# Interface changes in a minibinder against a DUF4145 domain-containing protein

The starting design was a 94-residue minibinder that rested a helix, a strand and nearby loops against a DUF4145 domain-containing protein from Pseudomonadota.

Target sequence: MYNPVTVTTYPMPDKSNDRPDWIWDLSSIDPQLATILTQTYDAKSTGALILAAVGLRTALDRATEFLKIDPGLSLEKKVDVLKSNGFIGETEAIVLATVANAGNAAAHRGWSPNEPEFRELLTALEQFVARTVVSGKSVYEIAKRIPPRHPRPGKALPE

Starting design: SELERKIRKLFKKVKDPKIRRAMRRIVRELRKVFSGELFLKVALEVLKAFLNWAKSFPGSSEVVRPIIKANGEEYLMLVDIENGFVGIEKIPPQ

Here is the predicted structure of the unmutated complex.
């Protein structure tokens, strides 16, 4: 027979905590991305969808930097590069470009998606981050192991 | 047992070494106070509450304080993820 056991934490978490489980790991992988996503979730939970949409764009941009996409490009161009590099297919590219556009509209024109629209964009970003940053470490590690085409000739090959 | 399987499943979900260390030390401290099936029930509930807290405050250096109510008694835990410290004490009646 079960005796009741209750546990509460201080500080208390939000009542509705639908954040992905992998957020635990993100702090050790890319703490800046974890911070951006946390602030995005906080904005969402208070109904601040303009700020939340800006947060989605910012998180996407940070994820592209983690994946070593040229930081000098516009985010829209970075999405094109993700597709051409094979990180995403055509359908995902359209959705992530929509994330970029929505965040730009929010930042510059005060536009926001409604709640169902925001959820669709958030899900796409979550899936992208989970696959490429969190679980897709294998793709990043594979890239590090690929020999360069033209090693530096003046550096000794050995380490 | 089913409780043991649920606890192992929680450990498998987490890759972060500091969070995993804190989870192991939570279990260690709880075993000093609870035994048998009650230990497993308390451990599962504390780990679930801790991980739920960690989802809301990822990367926080703050100390989390689980308060456990079991068998008519209250216990306070202190969990410092950064330093790996976990402690437990019984809360005396007011």
């Amino acid at each position: 027979m079960y005796n009741p056991v209750t546990v509460t934490t201080y500080p208390m978490p939000d009542k509705s905590n639908d954040r992905p489980d992998w957020i635990w790991d993100l702090s050790s992988i890319d703490p800046q991305l974890a911070t951006i996503l946390t602030q995005t979730y906080d904005a969402k939970s208070t109904g601040a969808l303009i700020l939340a949409a800006v947060g989605l764009r910012t998180a996407l941009d940070r994820a592209t930097e983690f994946l070593k996409i040229d930081p000098g490009l516009s985010l829209e161009k970075k999405v094109d590069v993700l597709k051409s590099n094979g990180f995403i297919g055509e359908t995902e590219a359209i959705v992530l470009a929509t994330v970029a556009n929505a965040g730009n509209a929010a930042a510059h024109r005060g536009w926001s998606p409604n709640e169902p629209e925001f959820r669709e964009l958030l899900t796409a970003l979550e899936q992208f981050v989970a696959r490429t940053v969190v679980s897709g470490k294998s793709v990043y590690e594979i890239a590090k192991r690929i020999p360069p085409r033209h090693p530096r000739p003046g550096k000794a090959l050995p380490e | 047992s089913e409780l043991e399987r649920k606890i192992r499943k929680l450990f498998k979900k987490v890759k972060d070494p500091k969070i995993r260390r804190a989870m192991r030390r939570i279990v260690r401290e709880l075993r000093k106070v609870f035994s048998g099936e009650l230990f497993l029930k308390v451990a599962l509930e504390v780990l679930k509450a801790f991980l739920n807290w960690a989802k809301s405050f990822p990367g926080s250096s703050e100390v989390v304080r689980p308060i456990i109510k079991a068998n008519g008694e209250e216990y306070l835990m202190l969990v410092d993820i950064e330093n790996g410290f976990v402690g437990i004490e019984k809360i005396p009646p007011q």

The binder's first strand paired with the target strand from Thr6 to Tyr10. Its third helix ran along the target's Val5, Val7, Thr9 and Pro11 and reached the loop bearing Asn17 and Asp21, while several binder side chains gathered around Trp24 in a target helix. All structures and outcomes described here were computed, and none was measured experimentally. Each mutant was made from, and compared with, the current lead, initially the starting design.

## Lys55→Tyr and Pro58→Ala

Lys55, in the binder's third helix, formed a salt bridge with target Asp21, hydrogen-bonded to the Arg19 backbone and touched Asn17, Ile23 and Trp24. Pro58, in the following loop, lay against target Ile23 and Thr38. Were the binder to take on tyrosine and alanine here, the predicted result would be a large loss of binding. The mutant could not be placed reliably on the target and was discarded. Losing either the charge pair or proline's rigidity may have contributed.

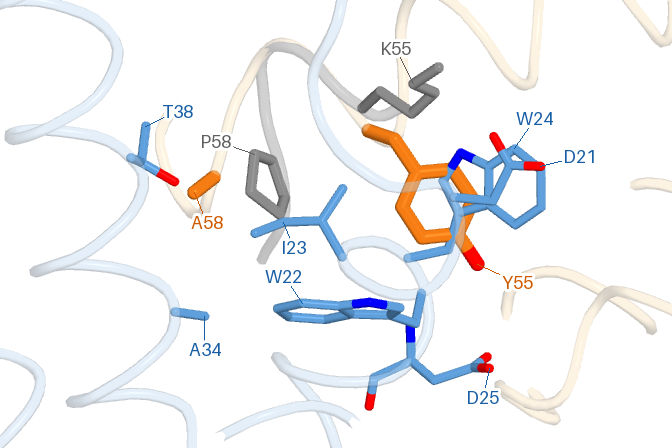
Lys55→Tyr and Pro58→Ala overlaid on the earlier pose near target Asp21, Ile23, Trp24 and Thr38, with old side chains gray, new ones orange and target residues blue. In every panel, a dashed line is a polar contact in that particular model; only those that persist from model to model count as bonds in the text.

## Val64→Leu and Ile67→Pro

In the binder's first strand, Val64 touched target Thr9, and Ile67 paired its backbone with target Thr8. Leucine and proline at these positions were expected to weaken the complex greatly, and neither was kept. No dependable binding mode emerged. Proline lacks an amide hydrogen and probably disrupted strand pairing, although this mutant did not separate the two changes.

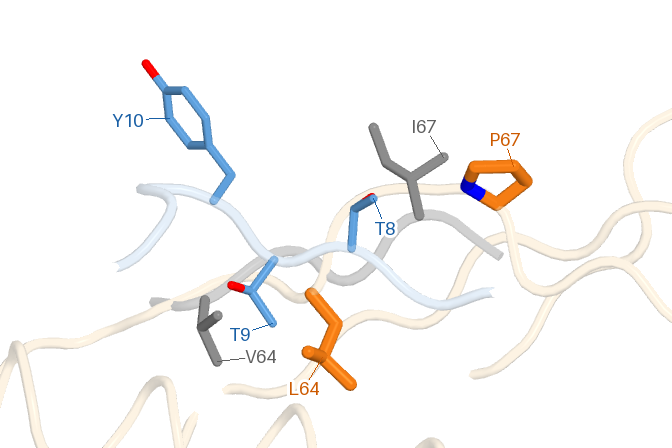
Val64→Leu and Ile67→Pro beside target Thr8, Thr9 and Tyr10.

## Val64→Leu

Binder Val64, the neighbor of target Thr9, was next changed alone. Once leucine was in place, the binder was predicted to bind more loosely, so valine stayed. Leu64 still met Thr9, but binder Trp53 no longer did, and hydrogen bonds to target Trp24 and Ser27 disappeared. Valine's compact, β-branched shape may suit this strand better. The milder loss suggested that proline had added to the damage in the preceding mutant.

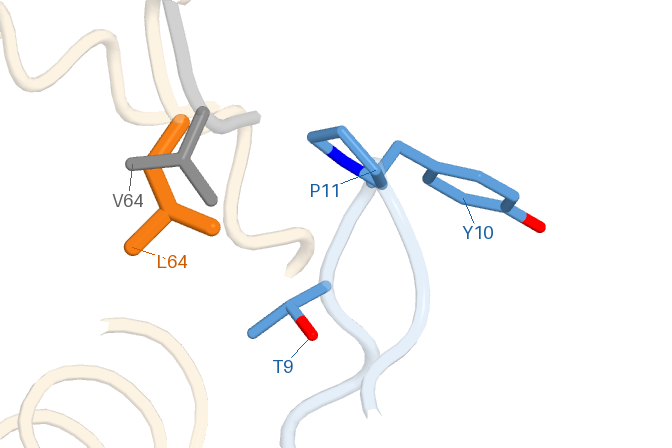
Val64→Leu with target Thr9, Tyr10 and Pro11.

## Ile19→Leu and Asn52→Ser

Ile19, in the binder's second helix, leaned on target Trp24, while Asn52, in the third, hydrogen-bonded to target Asn17. With leucine and serine substituted, the computed result was an improvement in binding, and this mutant became the current lead. Leu19 kept the Trp24 contact, and Ser52 met target Pro13. Binder Ser56 exchanged its hydrogen bond to target Asn17 for one to the Asp14 backbone, and binder Lys55 settled against target Asp21. The smaller serine may have let the target loop fit better, but neither change could be credited alone.

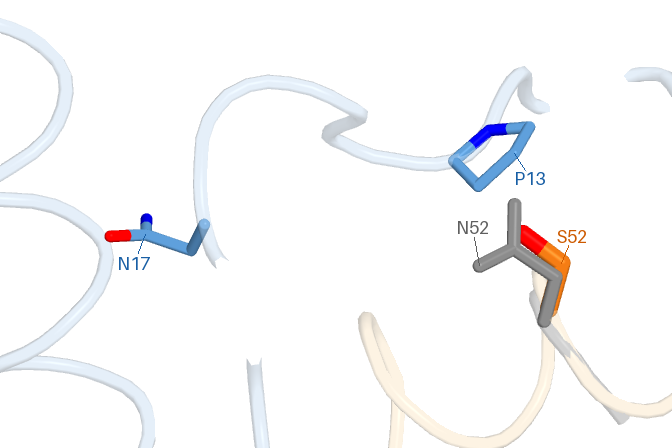
Asn52→Ser with target Pro13 and Asn17.

## Leu19→His and Lys69→Gln

Binder Leu19 contacted target Trp24, and Lys69, in the binder's first strand, paired with the backbone of target Thr6. Histidine and glutamine together were expected to weaken the complex severely and were rejected. The mutant's placement was uncertain. Since glutamine can make the same backbone bond as lysine, polar histidine in a hydrophobic position seemed the likelier cause.

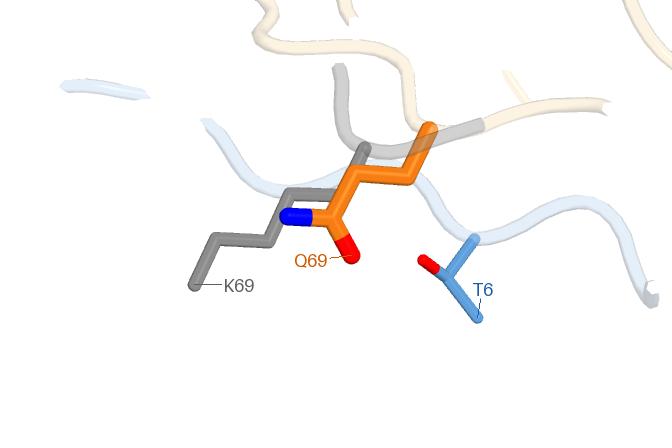
Lys69→Gln opposite target Thr6.

## Phe57→Tyr

Phe57, in the loop after the binder's third helix, rested on target Pro11. Once it became tyrosine, the modelled binder bound about as before, and the current lead was retained. The ring still met Pro11, and Tyr57 added a hydrogen bond to the backbone of target Met12. That bond may only have repaid the cost of removing water from the hydroxyl.

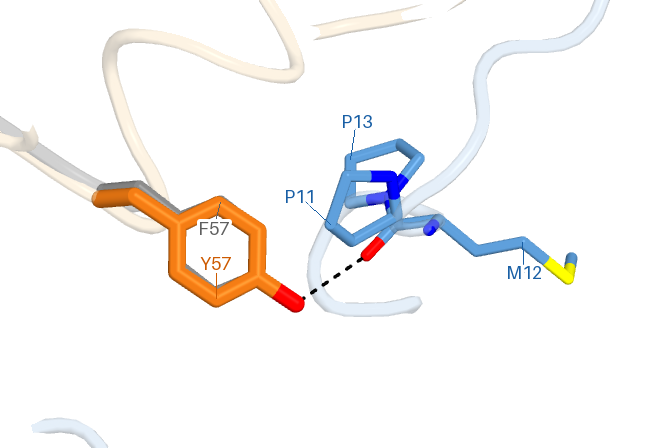
Phe57→Tyr beside target Pro11, Met12 and Pro13.

## Lys55→Tyr

In the current lead, Lys55 engaged target Arg19, Ile23 and Trp24 and kept its salt bridge to Asp21. Were tyrosine alone introduced here, the predicted result would be a large loss of binding. No trustworthy complex was obtained, and lysine stayed. This change was thus damaging without Pro58→Ala, probably because a neutral ring cannot replace a flexible, positive side chain beside an aspartate.

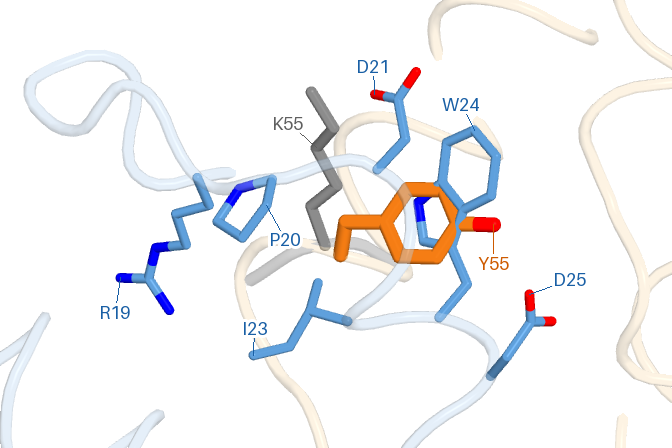
Lys55→Tyr overlaid on the earlier pose near target Arg19, Asp21, Ile23 and Trp24.

## Val46→Leu and Val64→Asp

Val46, in the binder's third helix, touched target Val7, and binder Val64 touched target Thr9. Leucine and aspartate in their places were expected to weaken the complex and were not carried forward. Leu46 kept its partner, but Asp64 only grazed target Tyr10, and binder Arg65 lost its backbone pairing with that residue. Binder Trp53 and Ile68 also parted from target Pro11 and Val7, respectively. Aspartate, charged and poorly suited to strands, plausibly loosened this edge, though Leu46 may have contributed.

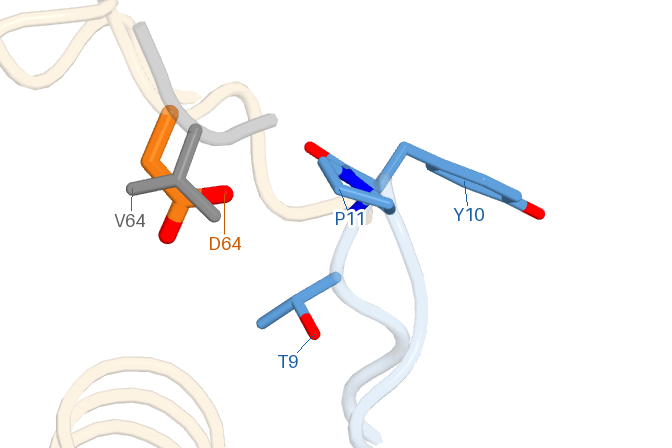
Val64→Asp near target Thr9, Tyr10 and Pro11.

## Leu19→Val and Ser56→Arg

Binder Leu19 adjoined target Trp24, while Ser56, ending the binder's third helix, touched target Pro13 and bonded to the Asp14 backbone. Once valine and arginine were installed, the binder was predicted to bind far more loosely. The mutant had no reliable orientation and was dropped. Arginine may have crowded the target loop, or valine may have underfilled the space beside Trp24.

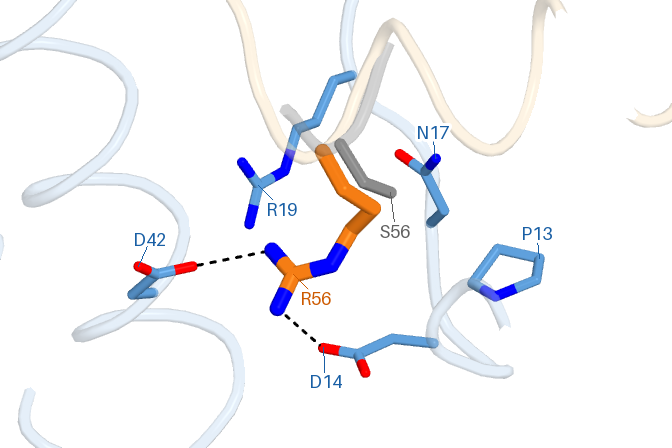
Ser56→Arg among target Pro13, Asp14, Asn17, Arg19 and Asp42.

## Phe57→Met

The ring of binder Phe57 lay on target Pro11. With methionine substituted, the computed result was a large loss of binding, so phenylalanine remained. Met57 merely brushed target Arg19, binder Trp53 also left Pro11, and binder Lys55 drew back from target Ile23. Given that tyrosine had been tolerated, the proline appeared to favor a flat aromatic partner.

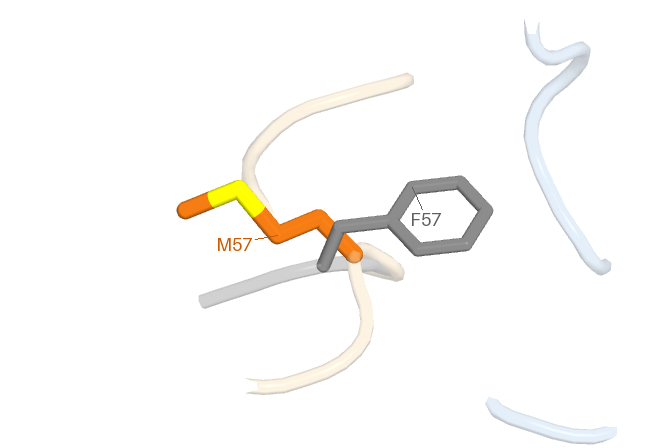
Phe57→Met with the old binder overlaid on the new pose and no target residue near enough to draw.

## Leu51→Thr

Leu51, in the binder's third helix, sat against target Trp24. Threonine here was expected to weaken the complex greatly and was rejected. Thr51 still reached Trp24, and only the close packing of binder Lys55 with target Asp21 was lost, so the contacts did not explain the size of the effect. Threonine's polarity and lower helix propensity may have mattered.

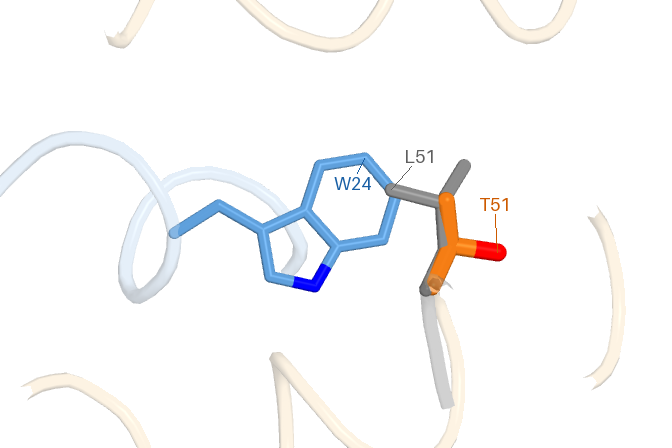
Leu51→Thr beside target Trp24.

## Val42→Ile

Val42, earlier in the same binder helix, met target Val5. Once it was enlarged to isoleucine, predicted binding was much as before, and the change was not kept. Ile42 preserved the contact, although binder Lys55 and Ile68 lost packing with target Asp21 and Val7, respectively. The site apparently had room for the extra carbon but gained little from it.

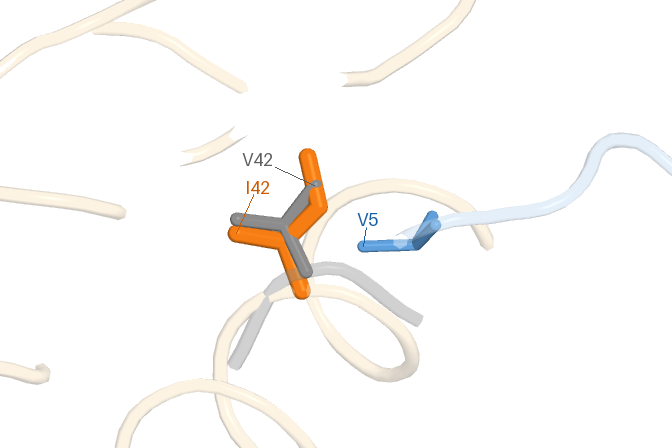
Val42→Ile against target Val5.

## Val14→Ala

Val14, in the loop after the binder's first helix, touched target Trp24. Were it trimmed to alanine, the predicted result would be an improvement in binding, and this mutant accordingly became the current lead. Ala14 made only glancing contact with target Asp25. Binder Asp16 and Trp53 now met Trp24 while Leu51 and Lys55 left it, and binder Lys13 closed in on target Asp21. Removing bulk seemed to permit a better arrangement around the tryptophan.

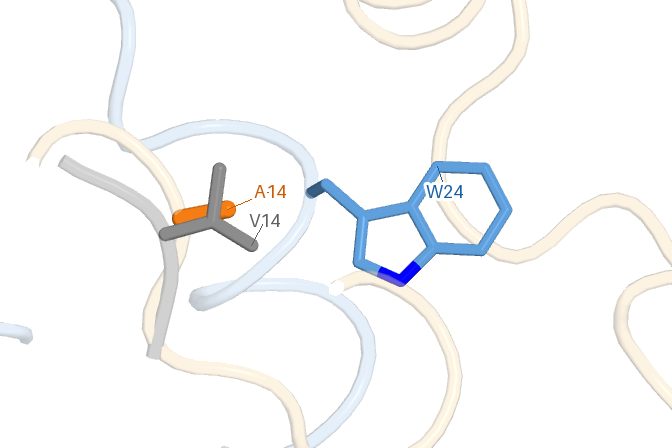
Val14→Ala near target Trp24.

## Asp16→Phe and Ile81→Tyr

The binder loop residues Asp16 and Ile81 both touched target Trp24, and Asp16 also hydrogen-bonded to target Ser28 and, through its backbone, Asp25. Phenylalanine and tyrosine here were expected to weaken the complex severely and were discarded. The binding geometry could not be established. The rings may have overcrowded Trp24, and phenylalanine could not supply the side-chain bond to Ser28, but neither change was tested alone.

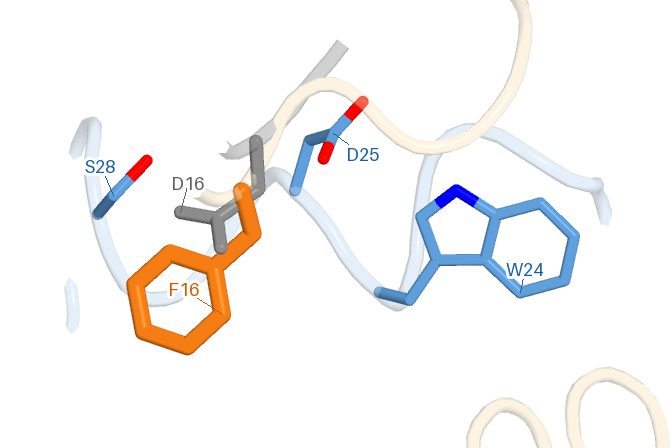
Asp16→Phe with target Trp24, Asp25 and Ser28.

## Gly59→Tyr

Gly59, in the loop before the binder's first strand, hydrogen-bonded through its backbone to target Ser27. Once tyrosine replaced it, the modelled binder bound far more loosely, so glycine was retained. Tyr59 lost that bond and only skimmed target Thr35. Binder Asp16 and Trp53 left target Trp24, and binder Pro58 left target Ile23. The loop probably depended on glycine's small size or backbone freedom.

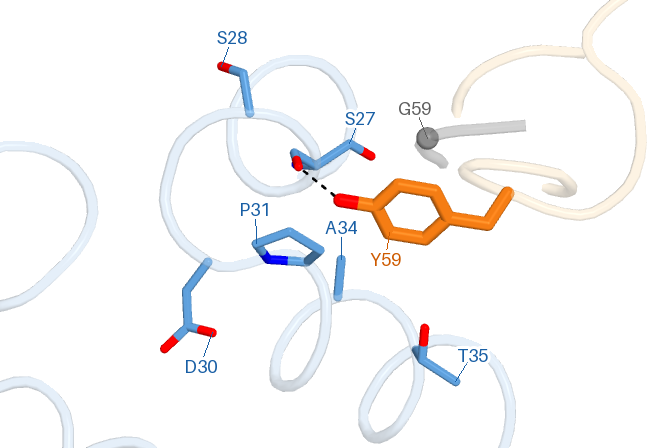
Gly59→Tyr near target Ser27, Ser28 and Thr35, with the old binder overlaid on the new pose.

## Phe57→Met in the Ala14 background

Binder Phe57 now touched both Pro11 and Met12 of the target. With methionine substituted in this setting, the computed result was again a large loss of binding, and the current lead stood. Met57 instead made a backbone hydrogen bond to target Arg19. Binder Lys15 gained a salt bridge to target Asp25, but its loop lost hydrogen bonds to target Asp25 and Ser28. These distant shifts suggested that the aromatic ring helped position the whole binder.

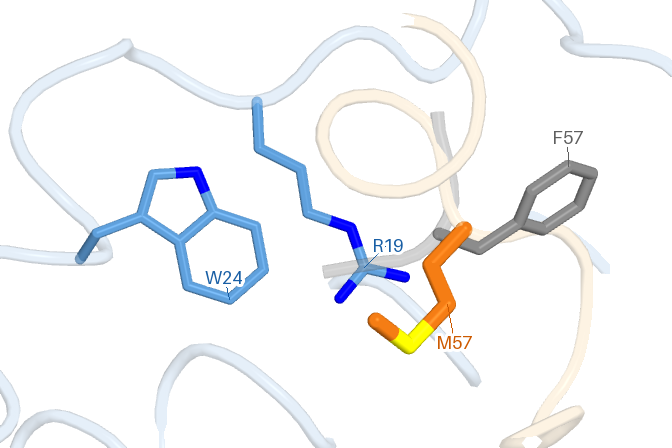
Phe57→Met near target Arg19 and Trp24, with the old binder overlaid on the new pose.

## Glu45→Trp

Glu45, in the binder's third helix, lay against target Val5. Tryptophan here was expected to leave the strength of the complex essentially unchanged, and it was not adopted. Trp45 touched the same valine, while binder Ile68 lost contact with target Val7. The large ring apparently found little additional surface to cover.

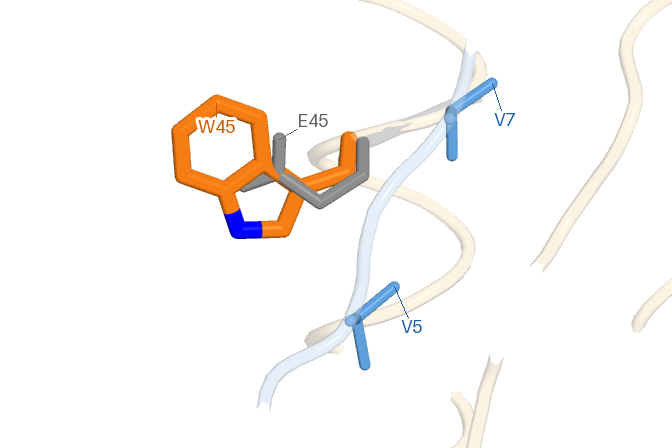
Glu45→Trp beside target Val5 and Val7.

## The final design and what the target favors

The best design carried Val14→Ala, Ile19→Leu and Asn52→Ser. It was predicted to bind far better than the starting design, and its interface was modelled with confidence.

Final design: SELERKIRKLFKKAKDPKLRRAMRRIVRELRKVFSGELFLKVALEVLKAFLSWAKSFPGSSEVVRPIIKANGEEYLMLVDIENGFVGIEKIPPQ

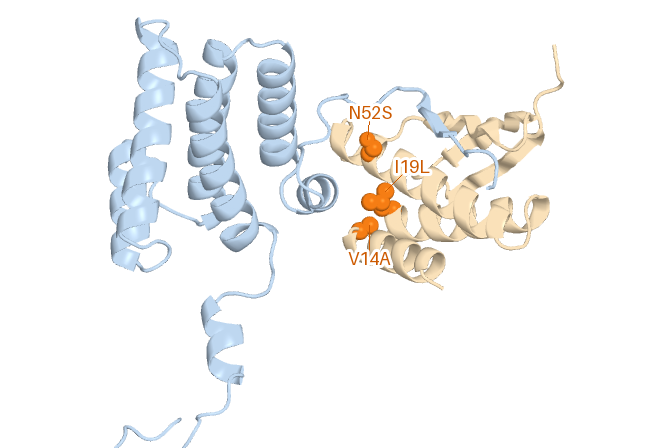
The final complex, with the target pale blue, the binder pale orange and the side chains that differ from the start as orange spheres.

Along the target's Thr6–Tyr10 strand, the predictions favored backbone pairing through binder Arg65, Ile67 and Lys69, with a compact valine at position 64. Binder Val42, Val46, Ala49 and Trp53 supplied hydrophobic cover from target Val5 to Pro11. Enlarging binder position 42 or 45 brought no predicted gain.

At the target loop, they favored an aromatic ring at binder position 57 against Pro11, small serines at 52 and 56 beside Pro13, and lysine at 55, which joined binder Lys13 in pairing with target Asp21. Around target Trp24 and Ser27, the preferred binder had alanine at 14, leucines at 19 and 51, and glycine at 59, and retained Asp16, Pro58 and Ile81. The preferences at 16, 19, 52, 56, 58 and 81 rested only on paired changes.

The predictions argued against giving up the binder's Lys55 charge, its ring at 57, Leu51 or Gly59, and against leucine at 64. With less certainty, they also disfavored proline or aspartate in the pairing strand and added bulk beside target Pro13 or Trp24.